Biochemist: The target is a bacterial PaaI family thioesterase: MNTPIKDHPANPFEGEAPGILFGLPMPMARAMKLSGERIGDDRAQIRMGFQPDQANSRGDVHGGAIASLLDCALASACRSHDPTAFGVATIDLTLHYVSAGSGDLIATAHCERRGRSISFARGEVRSEDGTLVALATGTFKLMARSPAQA

The starting design is a 65-residue minibinder: MSLEELYKAMKKEDLRNIMGDDAVKEAKKDKEKAKELIREHMKNFDDFTEEDLEDLVEMAKEVMK

In silico complex, binder last:
């Protein structure tokens, strides 16, 4: 299955089984109810479905879940040029939490600089009503996946 | 501060932490010296390849204006 080359891709991975995120096996994506919504052109968009088990004591989405969502979104943006060809290791991830997150949360990320192996990305999380919940920057290392590891 | 200014500040600080202040200063002057300084800065934490180091130096030249 290939990402469309000519057009802005809506989501060539639509309908993925739980535990796969934009073509890569990712069991944490199942546990966190992550759904890939868009990937391509140095960008990625991921939705995290609300779960009571990931809430803090006030019923808001836990900050650690937001951090994991942003890590996945930024990393996905960094591999967006060939999503199944690369694994991504996080070198650092810096977050700024702005407001409480409730309900489903949507991360959007942009790979701002792709080197041969090191990429920089940024992103944000918003509630469905547009409220800015958090933002992040991150540095990532892309590693080609061998056929034996796929 | 605008959101864009905040992102830029975060990215500059992230890069400075990964490379070290001395390597950032050398990035535009002497690439091989900058790479050596990055290795020394992170010698106990990361095992960067030559490609990684080249990318970091080029990124510093773009970000640290």
């Amino acid at each position: 299955m290939n990402t469309p080359i000519k057009d802005h891709p809506a989501n060539p991975f639509e309908g993925e089984a739980p535990g796969i995120l934009f073509g890569l096996p990712m069991p944490m994506a199942r546990a966190m109810k992550l759904s890939g919504e868009r990937i391509g052109d140095d960008r990625a968009q991921i939705r995290m479905g609300f779960q009571p088990d990931q809430a803090n004591s006030r019923g808001d989405v836990h900050g650690g879940a937001i951090a994991s969502l942003l890590d996945c979104a930024l990393a996905s943006a960094c591999r967006s040029h060939d999503p199944t060809a690369f694994g991504v290791a996080t070198i650092d991830l810096t977050l700024h939490y702005v407001s409480a997150g409730s309900g489903d949360l949507i991360a959007t990320a942009h790979c701002e600089r792709r080197g041969r192996s090191i990429s920089f990305a940024r992103g944000e999380v918003r509630s469905e009503d547009g409220t800015l919940v958090a933002l992040a920057t991150g540095t990532f290392k892309l590693m080609a996946r061998s056929p034996a590891q796929a | 501060m605008s959101l864009e200014e905040l992102y830029k500040a975060m990215k500059k600080e992230d890069l400075r932490n990964i490379m070290g202040d001395d390597a950032v200063k050398e990035a535009k002057k002497d690439k091989e010296k900058a790479k050596e300084l990055i290795r020394e800065h992170m010698k106990n934490f990361d095992d960067f390849t030559e490609e990684d180091l080249e990318d970091l130096v080029e990124m510093a030249k773009e970000v640290m204006k």

Where do they meet?

Structural biologist: Binder helices 1 and 4 lie across the target's strands and its G115 to S117 loop. Positions up to 65 here are the binder's; higher numbers are the target's. Every structure and binding verdict is computed rather than measured.

Biochemist: What's the binding outcome of F to D at position 48, E to W at 51, E to D at 58 and M to E at 59?

Structural biologist: A predicted reduction. E59 gains a salt bridge with R113 but covers less surface than methionine, while W51 trades the R116 salt bridge for packing against I91 and I118. The starting design remains the baseline.

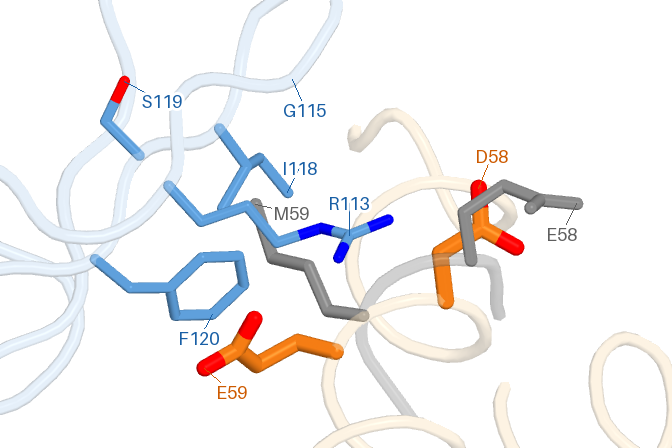
M to E at 59 and E to D at 58 near target R113 and F120, with old side chains gray, new ones orange and target residues blue. Each close-up shows one of several predicted models, with close polar atoms joined by dashes; only those that persist from model to model count as bonds in the text.

Biochemist: What consequence do D to T at position 14, E to V at 54, D to A at 55 and E to D at 62 have?

Structural biologist: Predicted binding becomes much weaker. T14 keeps hydrogen bonds to T94 and T137, but A55 loses those to the backbone of R116, S117 and I118. Salt bridges from positions 54 and 62 also disappear, so several losses may contribute.

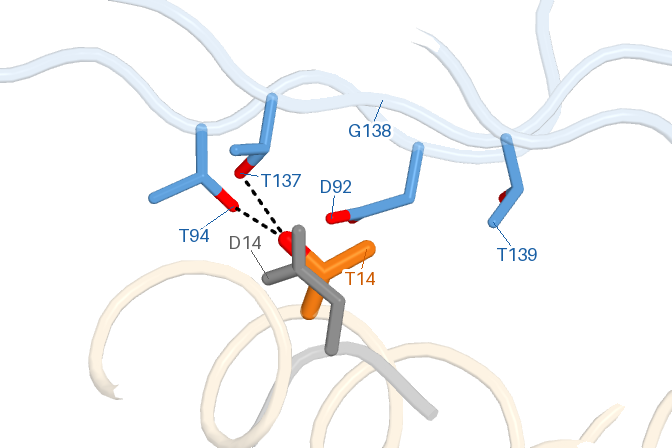
D to T at 14, near target D92, T94 and T137.

Biochemist: Do L to D at position 6, L to A at 15, D to L at 55 and L to G at 56 make a better or worse binder?

Structural biologist: A far worse one, as modelled. No reliable placement emerges, so the new contacts are unknown. Leucine cannot reproduce D55's hydrogen bonds, and glycine may destabilize helix 4.

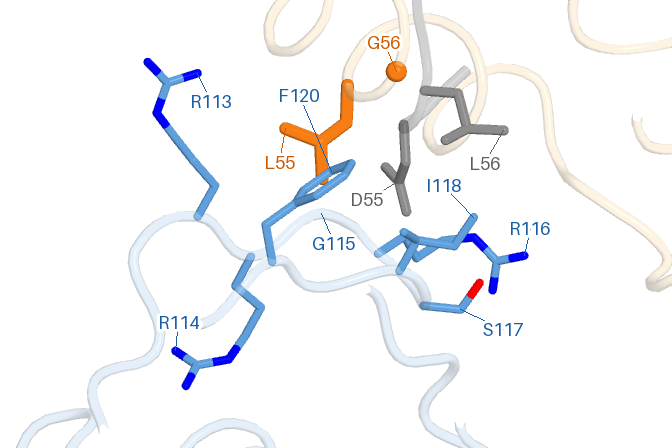
D to L at 55 and L to G at 56, near target R116, S117 and I118.

Biochemist: How would you categorise E to D at position 4 with D to K at 14?

Structural biologist: Strongly affinity-reducing, by prediction. Originally E4 pairs with R122, and D14 hydrogen-bonds to T94 and T137. The variant's position is too uncertain to say what replaces them.

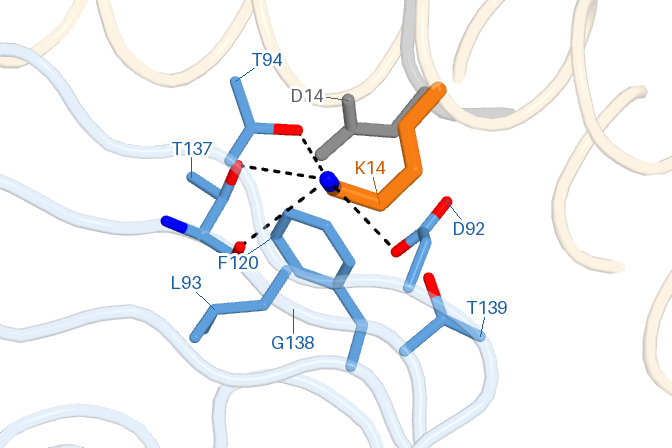
D to K at 14, near target D92, T94 and T137.

Biochemist: True or false: L to D at position 3, Y to F at 7, E to M at 51 and E to D at 58 would impair recognition?

Structural biologist: True, predicted recognition suffers. F7 still rests against R122 and L135, but lacks the hydroxyl that bonds to G123's backbone. M51 touches R116 without a salt bridge. Either polar loss could matter.

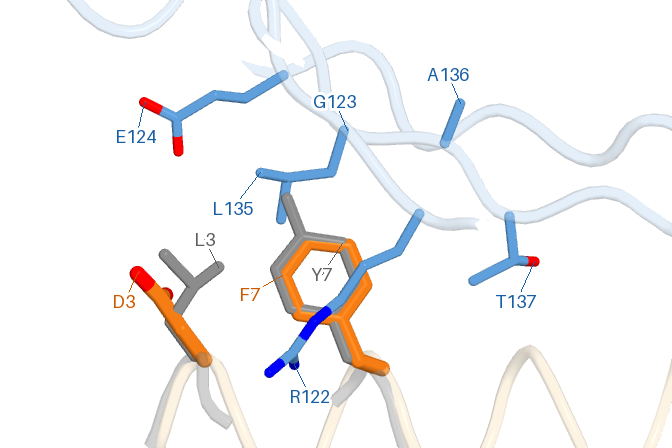
Y to F at 7 and L to D at 3, near target R122, G123 and L135.

Biochemist: Does binding get worse or better with I to N at position 18, E to Y at 51, and D to W at 55 plus E to W at 58?

Structural biologist: Much worse, the prediction says, with no trustworthy arrangement. Tryptophan may crowd the loop that D55 binds, and asparagine may poorly replace I18's packing against I91, D92 and T139.

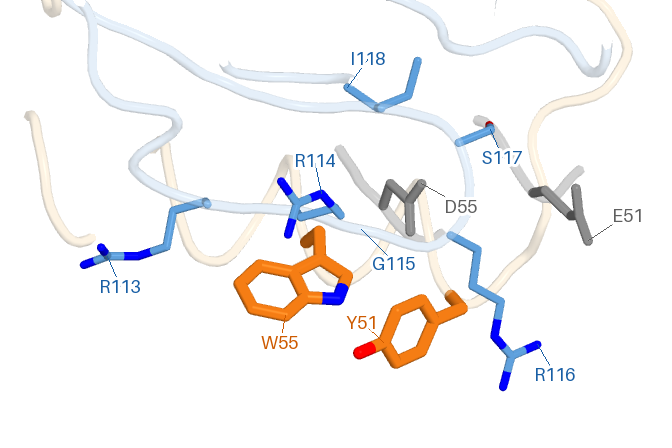
D to W at 55 and E to Y at 51, near target R116, S117 and I118.

Biochemist: What's the outcome of K to F at position 11 with M to F at 59?

Structural biologist: A large predicted improvement, and both enter the baseline. F11 gives up lysine's salt bridge with E112 but spreads over E112, F120, A121, R122 and T137. From helix 4, F59 meets E112, R113 and F120. The rings plausibly bury the surface around F120 better, though their contributions aren't separated.

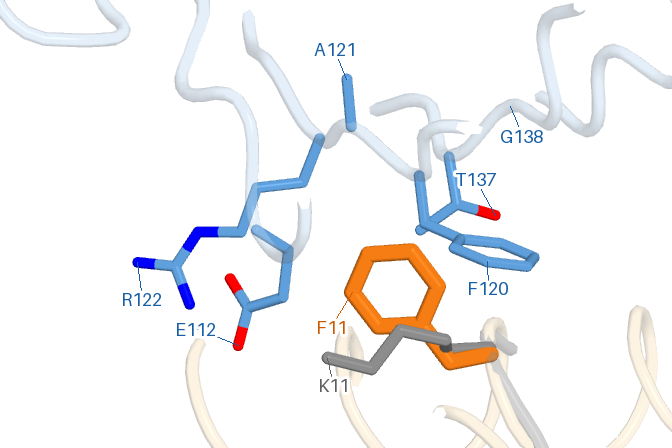
K to F at 11, near target E112, F120 and R122.

Biochemist: What do I to G at position 18 and D to V at 55 do to binding?

Structural biologist: It becomes much weaker in the model. G18 makes a backbone hydrogen bond to D92 but loses isoleucine's packing. V55 only leans on G115, having no side-chain oxygen to bond with the loop.

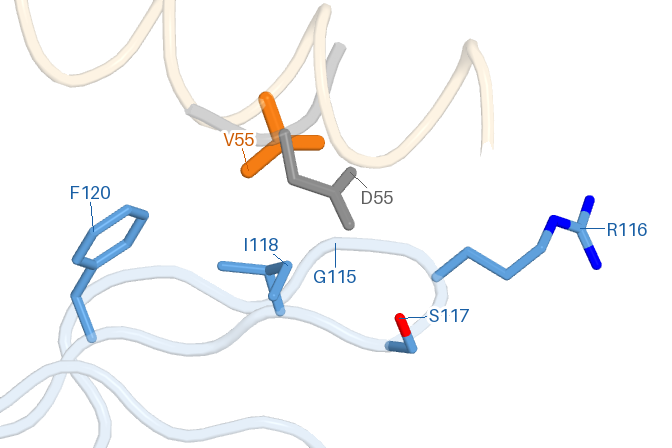
D to V at 55, near target G115, R116 and S117.

Biochemist: Is the binder better or worse with L to Q at position 6, I to V at 18, L to I at 56 and E to I at 62?

Structural biologist: Predicted to be better, so all four join the baseline. Q6 keeps L135, V18 adds I91, and position 56 shifts from F120 to I118. I62 touches R113 without the former salt bridge. Unchanged M10 also gains contacts, suggesting a closer overall fit.

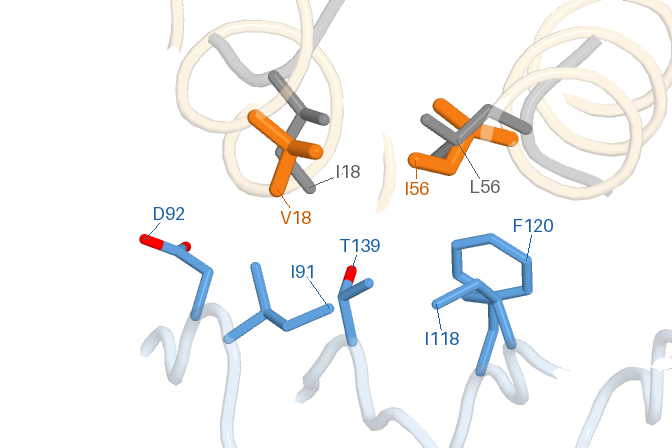
I to V at 18 and L to I at 56, near target I91, D92 and I118.

Biochemist: Categorise M to W at position 10 with F to L at 48.

Structural biologist: Strongly affinity-reducing, as computed. W10 hydrogen-bonds to H96 but loses T94, L95 and A136, while Q6 and Y7 leave L135. Its bulk may displace helix 1. In the binder's loop, L48 loses I91.

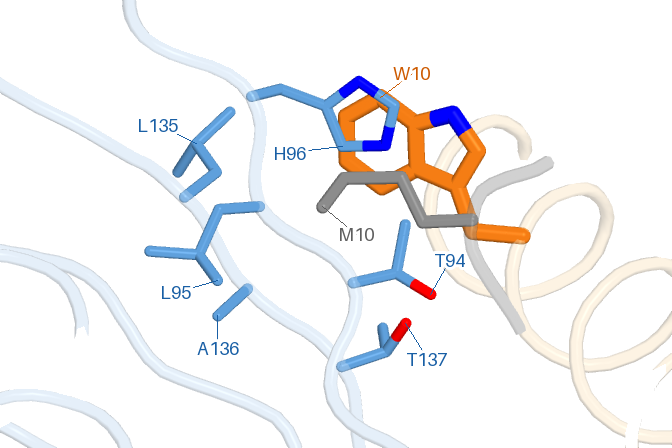
M to W at 10, near target T94, H96 and L135.

Biochemist: Would Y to H at position 7 with F to H at 11 impair recognition?

Structural biologist: Yes, severely, by prediction. H7 preserves the G123 hydrogen bond and H11 makes one to E112, but position 11 no longer covers F120, A121 or R122. Smaller, more polar rings seem to fill this surface poorly.

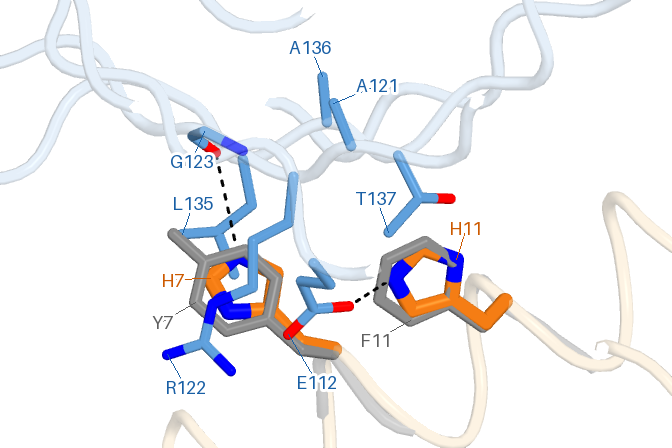
F to H at 11 and Y to H at 7, near target E112, R122 and G123.

Biochemist: Which way does binding go with L to F at position 3, Y to E at 7, F to Y at 11 and E to M at 51?

Structural biologist: It is expected to be much worse. Y11 retains phenylalanine's contacts and adds hydrogen bonds, so the cost may lie elsewhere. E7 loses G123 and L135 and pairs with R122, whose bridge to E4 disappears. M51 forfeits the R116 bridge.

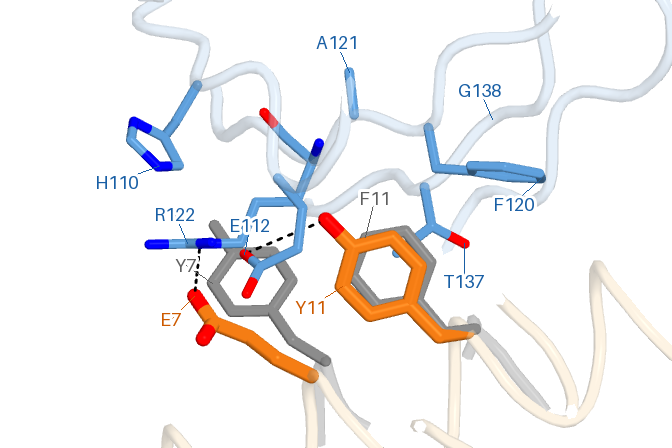
F to Y at 11 and Y to E at 7, near target E112, F120 and R122.

Biochemist: What's the outcome of M to H at position 10, D to R at 14, D to W at 47 and E to Y at 51?

Structural biologist: A large predicted reduction. The mutations replace M10's broadly packed side chain, D14's hydrogen-bonding group and E51's charge, but without a dependable complex the cause stays unresolved.

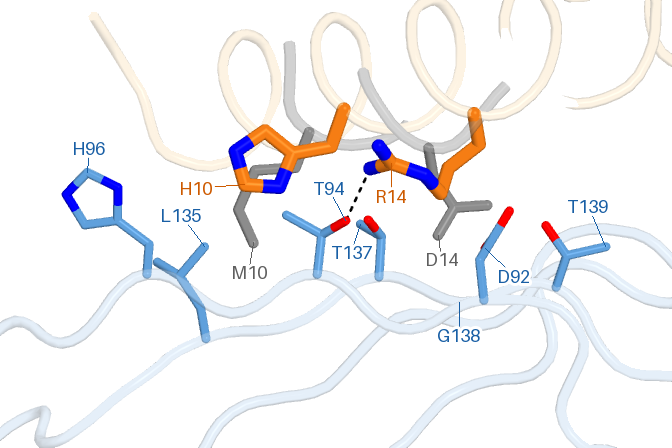
D to R at 14 and M to H at 10, near target D92, T94 and H96.

Biochemist: What consequence does M to I at position 10 with E to D at 54 have?

Structural biologist: Essentially none for predicted binding, so the baseline stays. I10 loses L95 and A136 but keeps T94, H96, L135 and T137, apparently enough alongside new hydrogen bonds elsewhere. Position 54, lacking a steady partner in the baseline, now just grazes R116.

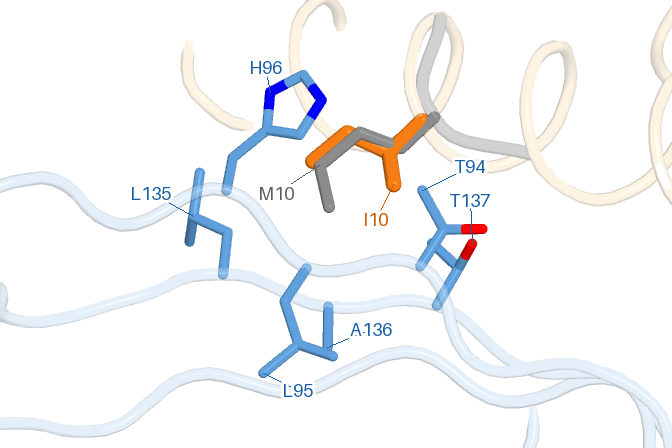
M to I at 10, near target T94, H96 and T137.

Biochemist: Do F to L at position 11 and D to A at 55 give a better or worse binder?

Structural biologist: A far worse one, as modelled. Of the ring's partners, L11 keeps only T137, and A55 loses the hydrogen bonds to the loop. Both helices probably lose grip.

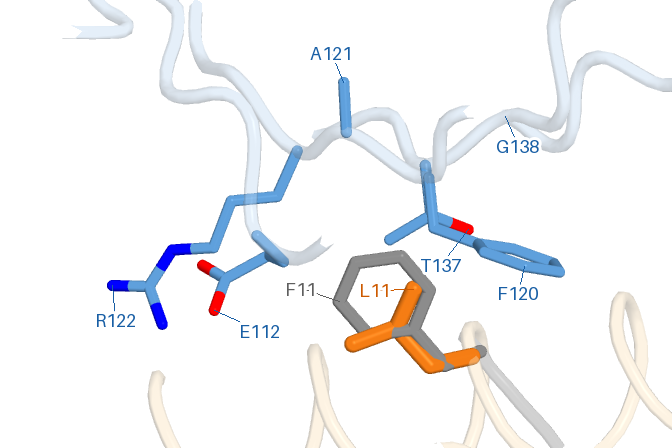
F to L at 11, near target F120, R122 and T137.

Biochemist: Categorise E to Y at position 51 with D to L at 52.

Structural biologist: Strongly affinity-reducing, by prediction. These acids pair with R116 and K141 respectively, and D52 also hydrogen-bonds to S117. Lost charge complementarity is plausible, though the variant cannot be placed reliably.

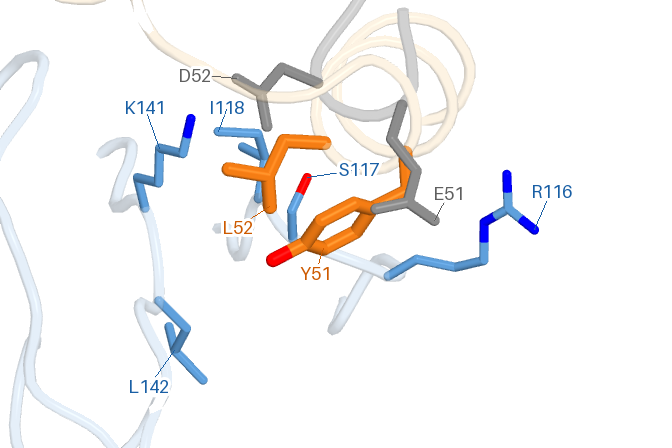
D to L at 52 and E to Y at 51, overlaid on the baseline's pose near target R116, S117 and K141.

Biochemist: True or false: D to E at position 55 with I to K at 56 would impair recognition?

Structural biologist: True, with a large predicted loss. E55 reaches R113 and still bonds to R116's backbone, but no longer to S117 or I118, suggesting that length matters as well as charge. K56 largely gives up isoleucine's packing against I118.

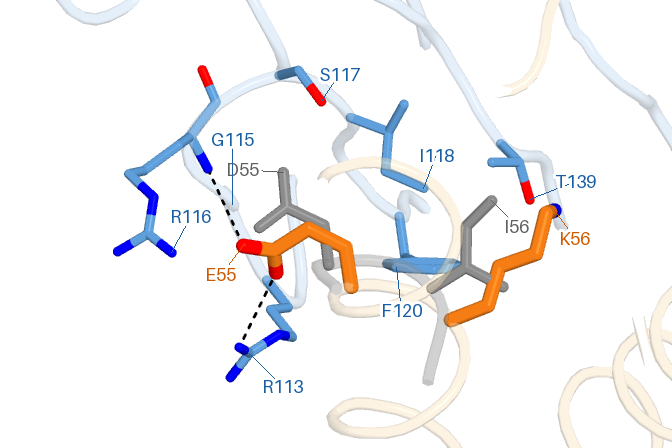
D to E at 55 and I to K at 56, near target R113, R116 and I118.

Biochemist: Does binding get worse or better with D to K at position 14 and I to Q at 62?

Structural biologist: Much worse, according to the prediction. K14 turns a like-charge approach to D92 into a salt bridge, yet loses the T139 hydrogen bond. F11 leaves F120, V18 leaves I91, and Q62 scarcely reaches R113. Accommodating lysine may disturb nearby packing.

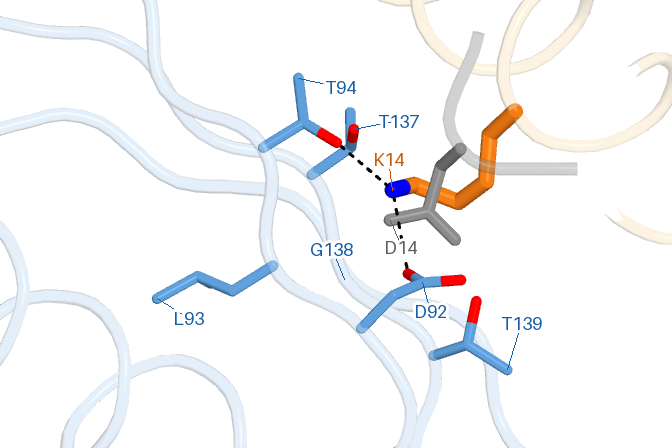
D to K at 14, near target D92, T94 and T139.

Biochemist: Which design comes out best overall?

Structural biologist: The one carrying Q6, F11, V18, I56, F59 and I62, with a confidently modelled interface and far better predicted binding than the start: MSLEEQYKAMFKEDLRNVMGDDAVKEAKKDKEKAKELIREHMKNFDDFTEEDLEDIVEFAKIVMK

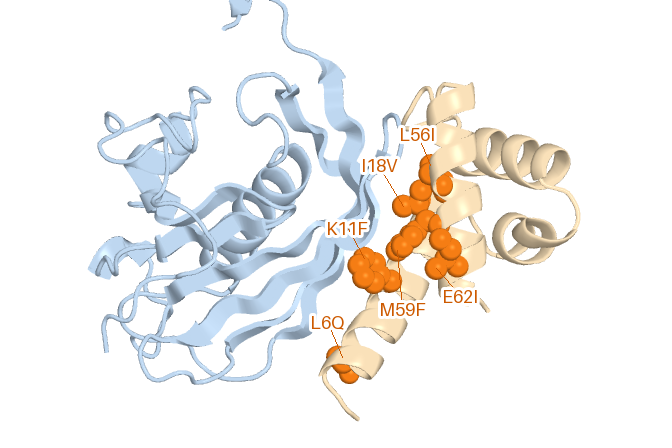
The whole final complex, target pale blue and binder pale orange, with side chains that differ from the start as orange spheres.

Biochemist: What does this target want from a binder?

Structural biologist: Every trial combines mutations, so individual preferences are inferred. The predictions favor aromatic F11 and F59 around target F120, and tyrosine at 7, lying against R122 and L135 while bonding to G123. Position 10 suits methionine or isoleucine, with V18, I56 and I62 supplying further hydrophobic packing.

They also favor precisely placed acids: D55 against the backbone of R116 to I118, and E51 and D52 facing R116 and K141. D14 is worth keeping for its bonds to target threonines, despite nearby D92.

They argue against replacing D55, even with glutamate, and against long basic residues at 14, tryptophan at 10, leucine or histidine at 11, and glycine at packing positions. A new salt bridge or hydrogen bond is a poor bet when it costs established packing.